# Shaping a nanobody against a Tsukamurella DUF1876 protein

The target is a DUF1876 domain-containing protein from Tsukamurella.

Target sequence: MNDHLRMDLDPITTYRNLDGSVERWWSARTLTHRQVTIETTIKTLNNKAGDISAADVELLVTDQKSPRRIGIPIAVLDSVIAALTTARDDARAVISTDPGVE

Starting nanobody, numbered sequentially along the chain: QVKLQESGGGLVQPGESLTLSCAVSVRISSIEWNGWYRQAPGKQREMVASIFFSGITFYLDSVKGRFTVSRDNTKNTVKLQMNSLKPEDTAIYYCNALPFGSSSDEEYWGQGTQVTVSS

Structure prediction before any mutation:
């Protein structure tokens, strides 16, 4: 069971839009490596009938300059993971042909 | 829409301490991330400290161990405690905020407060 994806947690914050829809942010995980911090949160949108109509994984990335936020709809998350896996494998191949690169 | 106001700057001697405060016009719980930046004359602005709503912090290497960033939910402020100040810390200090739900280009900035450390 993947505990950081459980939806039984209390929301971090909630915002009600004028049209009756509700935005909620859940669960936060952080990863820091050197001077970069990546925070992931789950954002949900409930329509005015109360149904979840959208869900994103949001990435908030900071370095020594400024924060940047990207939302990834759940529907494409597997594709993004596959693309990142390919990029990781490509990066490893580049490092293998130039052993002076970390 | 979010207003930020820094206070607590001033002129101090090396080795002294200052506390900067940043008053935020909305509930601090609606702010996902806050940063403290500084800009000395003729230099580019640099982030010296930041804090996520969760309490996770970042510090520029040259201020680690001397500066501490914190959030005060009851006073609706972000603070920067600056200890063991050095002349190279002389700069205008700015706070900023990124609320939950804001696009990444909707950071809000204060007007800045001058910190001067004379040798």
């Amino acid at each position: 069971m993947n505990d950081h994806l459980r939806m039984d947690l209390d929301p971090i914050t909630t915002y009600r839009n004028l049209d009756g829809s509700v935005e909620r942010w859940w669960s936060a995980r952080t990863l820091t490596h050197r001077q970069v911090t990546i925070e992931t949160t789950i954002k949900t949108l409930n329509n005015k009938a109360g149904d979840i109509s959208a869900a994103d994984v949001e990435l908030l990335v900071t370095d020594q300059k400024s924060p940047r936020r990207i939302g990834i709809p759940i529907a494409v998350l597997d594709s993004v993971i596959a693309a990142l896996t390919t990029a990781r494998d490509d990066a490893r191949a580049v490092i293998s042909t130039d052993p002076g690169v970390e | 829409q979010v207003k930020l106001q820094e206070s607590g700057g001033g002129l101090v001697q090396p080795g002294e301490s200052l506390t900067l405060s940043c008053a935020v016009s909305v509930r601090i719980s609606s702010i996902e991330w806050n940063g403290w930046y500084r800009q000395a004359p003729g230099k580019q602005r640099e982030m010296v400290a930041s804090i996520f709503f969760s309490g996770i912090t970042f510090y520029l290497d040259s201020v680690k161990g001397r500066f501490t960033v914190s959030r005060d939910n009851t006073k609706n402020t972000v603070k920067l405690q600056m200890n063991s100040l050095k002349p190279e810390d002389t700069a205008i200090y700015y706070c900023n905020a990124l609320p939950f739900g804001s696009s990444s280009d909707e950071e809000y900035w204060g007007q800045g407060t001058q910190v001067t450390v004379s040798s």

Every structure and binding outcome here comes from computational prediction, not from an assay.

## Step 1

We began in the nanobody's CDR2 with F53W+I56L, and predicted binding was about the same. W53 kept the contact with target I12, gave up A28, and hydrogen-bonded to E39 instead of packing against it. L56 rested on target T30, as isoleucine had. The starting design remained the current lead.

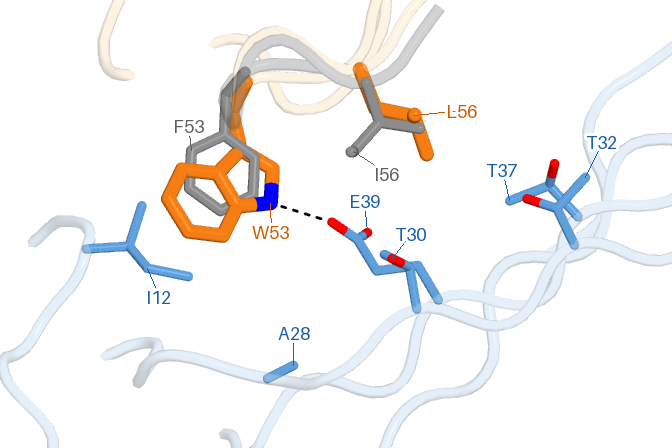
F53W+I56L near target I12, A28, T30 and E39, with old side chains gray, new ones orange and target residues blue. Only one of the repeated predictions is pictured each time, with dashes for its possible hydrogen bonds; some don't hold up in repeat predictions, and the text doesn't count them.

## Step 2

F53V+F100V+G101Y+S103F, spanning CDR2 and CDR3, was predicted to bind worse. No reliable complex emerged, so we had no new contacts to read. Binder F53 had lain against target I12, A28 and E39, and F100 against I12, T13 and W25. Shrinking both rings may have left that surface poorly covered.

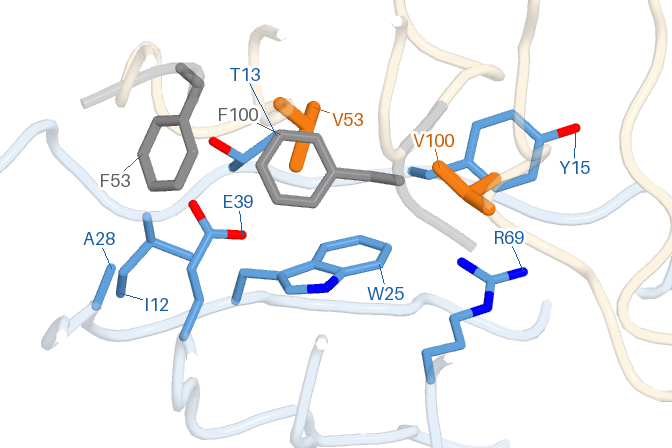
F100V and F53V beside target I12, T13, W25 and A28.

## Step 3

With F53M+F58Y+F100P+S104N, predicted affinity held roughly level, and the lead stood. P100 left the target's I12, T13 and W25 for Y15, while M53 reached I12 and W25, perhaps compensating. Y58 added a hydrogen bond to target Q64. Binder E32 also moved away from the like charge of target E39.

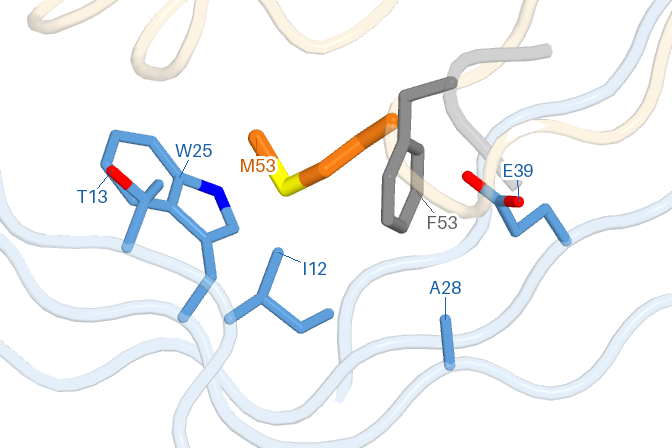
F53M beside target I12, W25, A28 and E39.

## Step 4

The E32L+F52L+F53G+L98N variant was expected to be a much weaker binder. Its placement on the target was uncertain. Previously, binder F52 had covered target T37, E39, L60 and T62, L98 had met L60, P67 and R69, and E32 had formed a salt bridge with R69. Disturbing so much together plausibly undermined the interface.

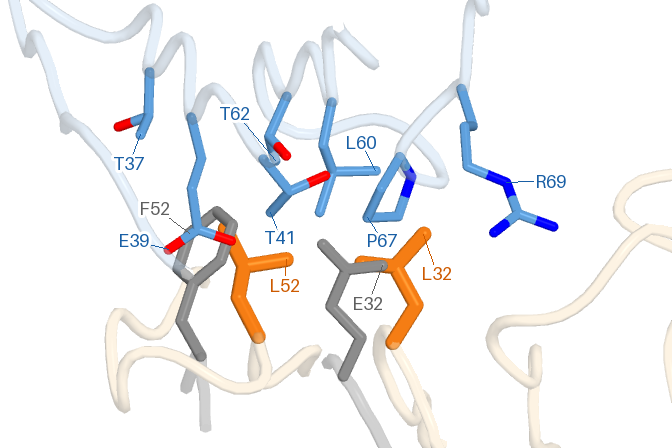
F52L and E32L near target T37, E39, L60 and R69.

## Step 5

W33Y+S102K was computed to be strongly unfavorable, and the model found no convincing arrangement. In CDR1, W33 had packed against target T62 and P67, while in CDR3 the S102 backbone had bonded to target R69. A smaller ring might fit less snugly, and lysine might repel that arginine, but neither substitution was tested alone.

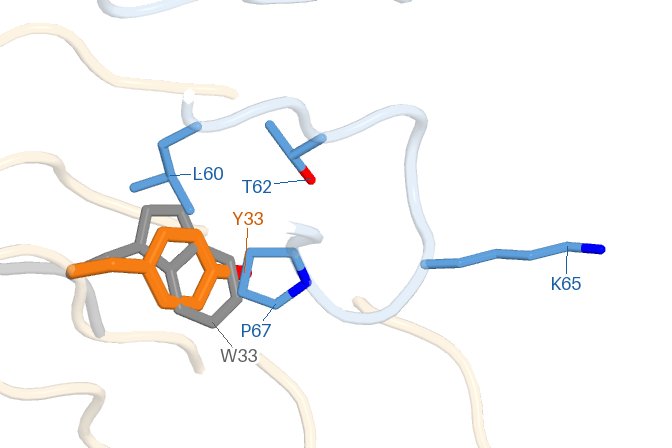
W33Y beside target L60, T62, K65 and P67.

## Step 6

Predicted affinity fell sharply with E32M+F53L+E107D, again without a dependable structure. Methionine could not reproduce the salt bridge from binder E32 to target R69, and the shorter D107 might not reach target P67 as glutamate had. Both explanations remained conjecture.

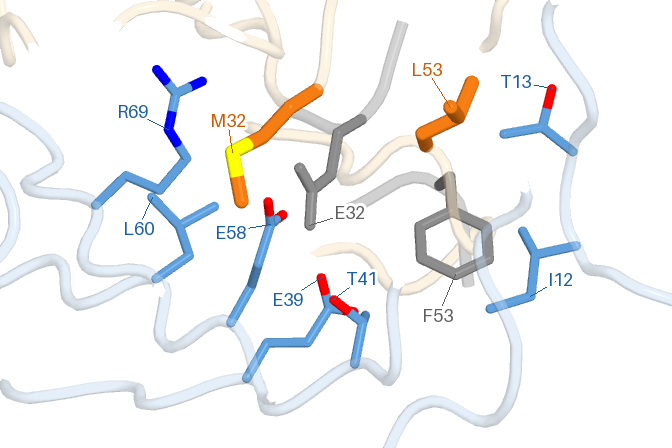
E32M and F53L near target I12, E39, L60 and R69.

## Step 7

E32Q+F53I was predicted to bind much better and became the current lead. Consider the surroundings of binder E32: it paired with the target's positive R69 but also sat near the negative E39. Glutamine, similar in size but neutral, hydrogen-bonded to both and still packed against L60, which probably relieved the repulsion.

I53 kept only target I12, and neighboring binder S54 now bonded to E39 through backbone and side chain. Either substitution, or both, could have supplied the gain.

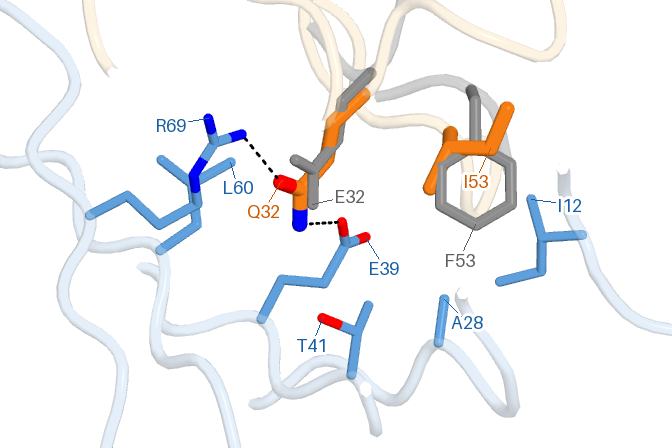
E32Q and F53I among target I12, E39, L60 and R69.

## Step 8

Predicted binding was stronger with I56G+F58S+S103R+E107Q, which we carried forward. G56 and S58 largely surrendered their predecessors' contacts with target T30 and Q64. Meanwhile, binder F52 extended to T30 and S54 to A28, so trimming CDR2 may have let it settle closer. In CDR3, R103 only grazed target R69, and Q107 retained P67.

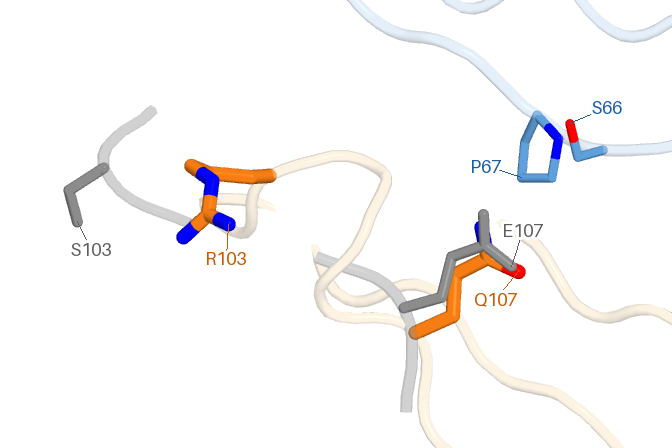
E107Q and S103R with target S66 and P67.

## Step 9

F52L+F100M+G101I was expected to be a far weaker binder than this lead. Binder F52 had spanned target T30, T37, E39, L60 and T62, whereas leucine held only E39. M100 preserved the old packing, I101 reached target Y15 and W25, and binder R103 paired with target E23. The shrunken footprint at 52 therefore seemed the likeliest cost.

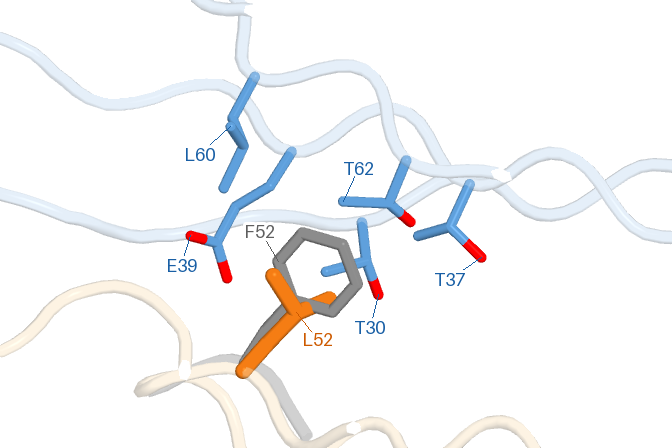
F52L against target T30, T37, E39, L60 and T62.

## Step 10

F52L+I53F+G56A, all within CDR2, was computed to be unfavorable. This time L52 kept target T37, E39 and L60 but missed T30 and T62. F53 met only target I12, like isoleucine, and A56 made little contact. Binder S102 also lost its bonds to target R69. Once more, leucine appeared too small for this broad patch.

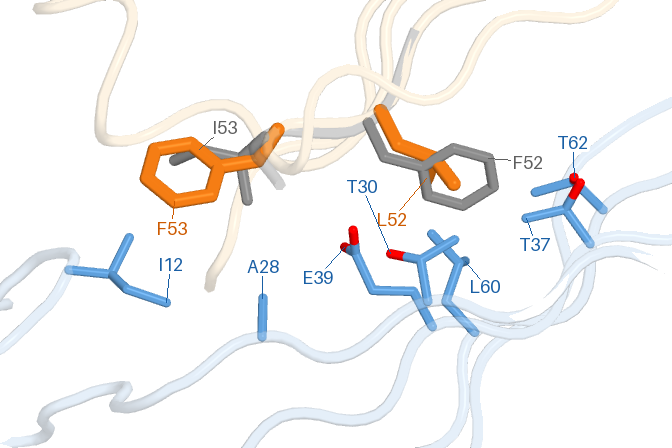
F52L and I53F near target I12, T30, T37 and T62.

## Step 11

With S30N+F100M, predicted affinity fell. In CDR1, N30 turned a glancing contact with target T13 into a hydrogen bond, but M100 let go of target I12 while keeping T13 and W25. Methionine had reached I12 in step 9, so that loss was only a tentative explanation.

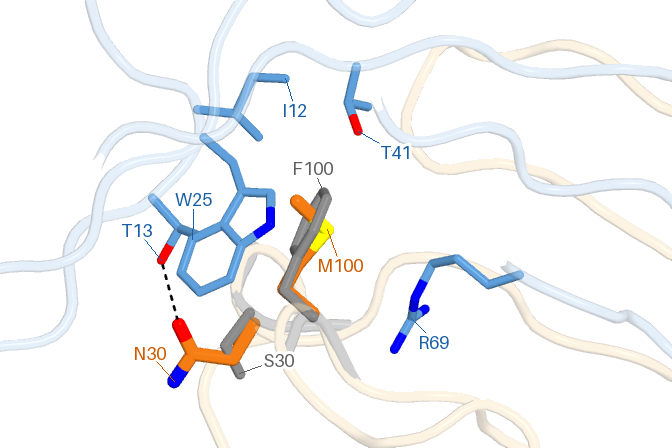
F100M and S30N beside target I12, T13 and W25.

## Step 12

F52R+S102L was predicted to bind worse. R52 stayed against target T37 and E39 and hydrogen-bonded to T62, but lost T30 and L60. No salt bridge formed, despite the nearby glutamate. L102 abandoned serine's backbone and side-chain bonds to target R69. Either loss could have mattered.

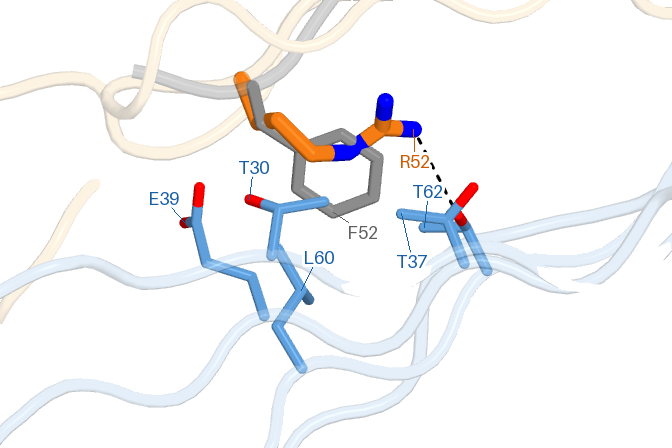
F52R against target T30, T37, E39, L60 and T62.

## Step 13

Predicted binding was much weaker for Q32F+S58F+G101P. F32 lay against target W25, forfeiting glutamine's bonds to E39 and R69 and its contact with L60. F58 gained target Q35 and Q64, and P101 gained W25 and a backbone bond to R69. Those additions apparently could not make up for the lost polar bridge.

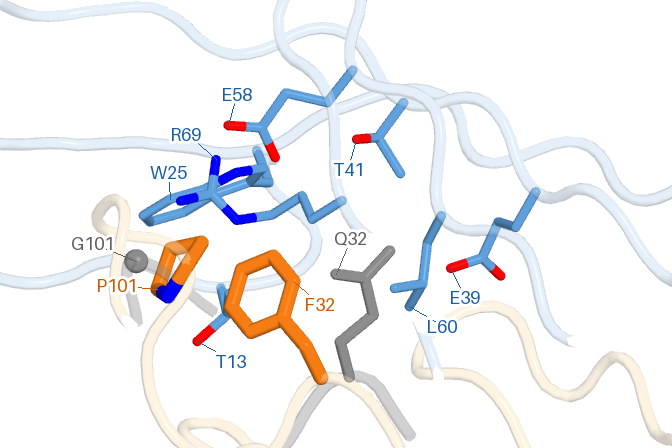
Q32F and G101P near target W25, E39, L60 and R69.

## Step 14

Predicted affinity rose with S29H+G101T+D105G, giving us a new lead. Where glycine had only brushed the target, T101 packed against its Y15 and W25, and binder F100 gained a backbone bond to target R69. In CDR1, H29 scarcely met target I12 and T13, like serine, and position 105 had no stable contact before or after. The contacts pointed toward threonine, without isolating it.

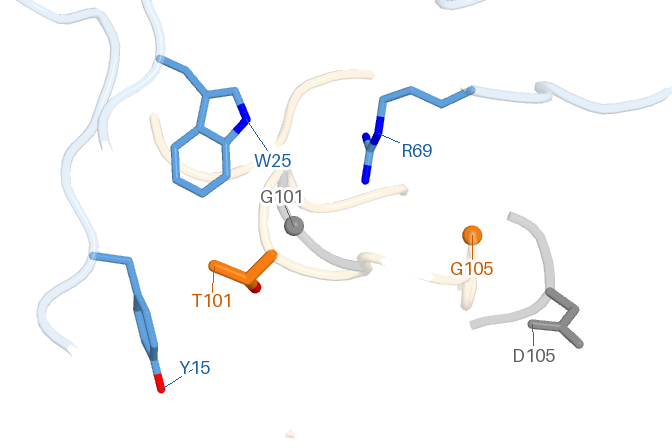
G101T and D105G with target Y15, W25 and R69.

## Step 15

H29S+T101P was computed to be highly unfavorable. P101 still packed against target Y15 and W25, and position 29 remained peripheral, but binder F100 lost its backbone bond to target R69. Proline's rigid ring may have altered the loop, although the contacts hardly explained so large a drop.

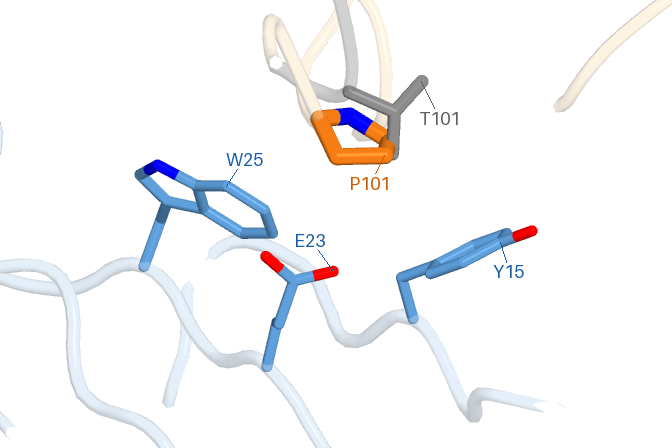
T101P beside target Y15, E23 and W25.

## Step 16

The H29S+T101G+R103G variant was expected to be a weaker binder. G101 gave up the packing on target Y15 and W25, and binder F100's backbone bond vanished again. In the current lead, R103 had hydrogen-bonded to target N17 and paired with E23, despite the positive K43 nearby. Glycine offered only a backbone bond to R69, probably a poor exchange.

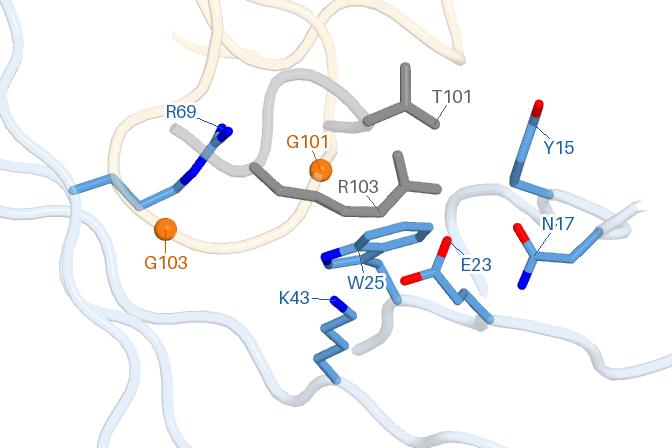
T101G and R103G near target Y15, N17, E23 and W25.

## Step 17

Predicted binding was weaker with P99W+R103Y, both in CDR3. W99 kept proline's backbone bond to target R69 but added no packing. Y103 found no lasting partner, leaving target N17 and E23 behind. As in step 16, this suggested that arginine's reach and charge were useful.

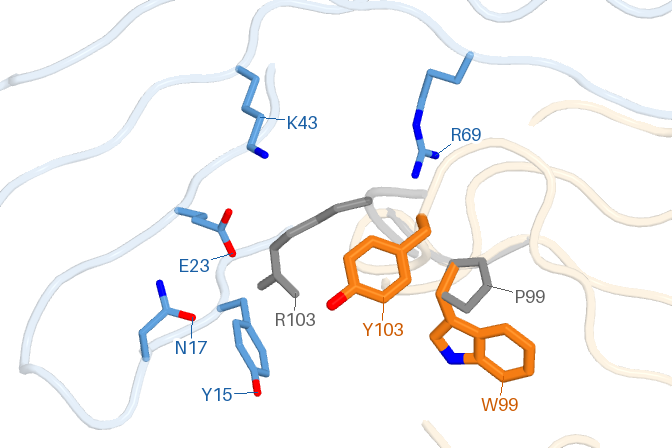
R103Y and P99W near target N17, E23, K43 and R69.

## Step 18

Y59R+F100L+S102D was predicted to bind far worse. L100 kept target T13 and W25 but lost I12 and the backbone bond to R69, perhaps part of the cost. D102 retained serine's backbone bond without forming a salt bridge to that arginine. In CDR2, position 59 went from skimming target Q64 to no persistent contact.

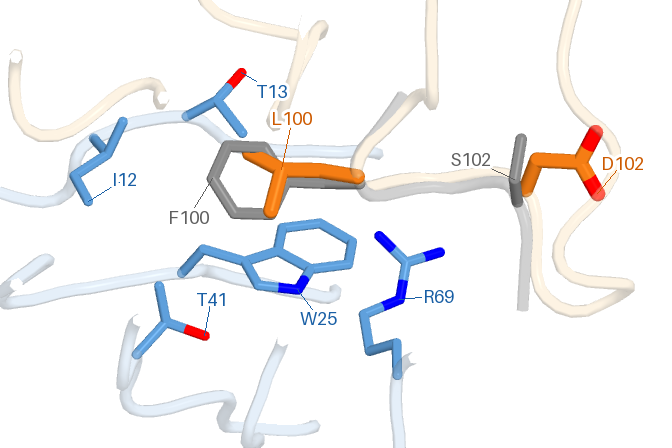
F100L and S102D beside target I12, T13, W25 and R69.

## What the target wants

The best design came from step 14 and was predicted to bind far better than the start, with a confidently modelled interface. It carried S29H+E32Q+F53I+I56G+F58S+G101T+S103R+D105G+E107Q.

Final nanobody: QVKLQESGGGLVQPGESLTLSCAVSVRIHSIQWNGWYRQAPGKQREMVASIFISGGTSYLDSVKGRFTVSRDNTKNTVKLQMNSLKPEDTAIYYCNALPFTSRSGEQYWGQGTQVTVSS

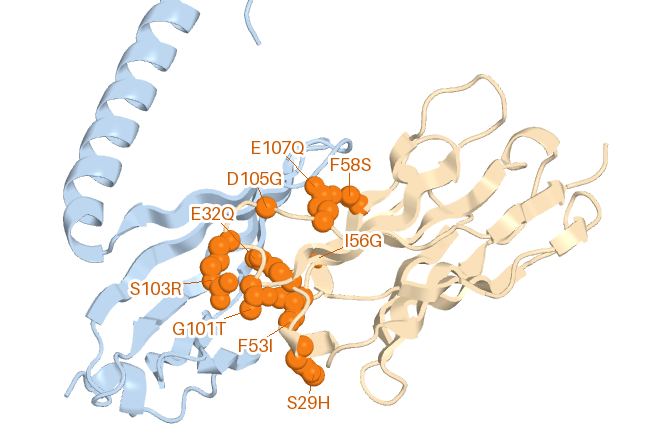
The final complex, with the target pale blue, the binder pale orange and side chains that differ from the start as orange spheres.

Because substitutions always came in groups, preferences at single positions remain inferences. The predictions favor neutral, polar glutamine at binder 32, between target E39 and R69, and a broad phenylalanine at 52, across target T30, T37, E39, L60 and T62. They favor binder W33 and L98 against target L60 and P67, and a hydrophobic residue at 53 against target I12. Binder S54 bonds to target E39, while positions 56 and 58 can stay small.

In CDR3, the predictions favor backbone bonds from 99, 100 and 102 to target R69, with F100 and T101 together covering target I12, T13, Y15 and W25, and R103 reaching target N17 and E23.

They argue against an acidic or hydrophobic residue at binder 32, leucine or arginine at 52, proline at 101, and replacing S102 or R103. Replacing F100 also looks risky, although proline there was tolerated alongside M53.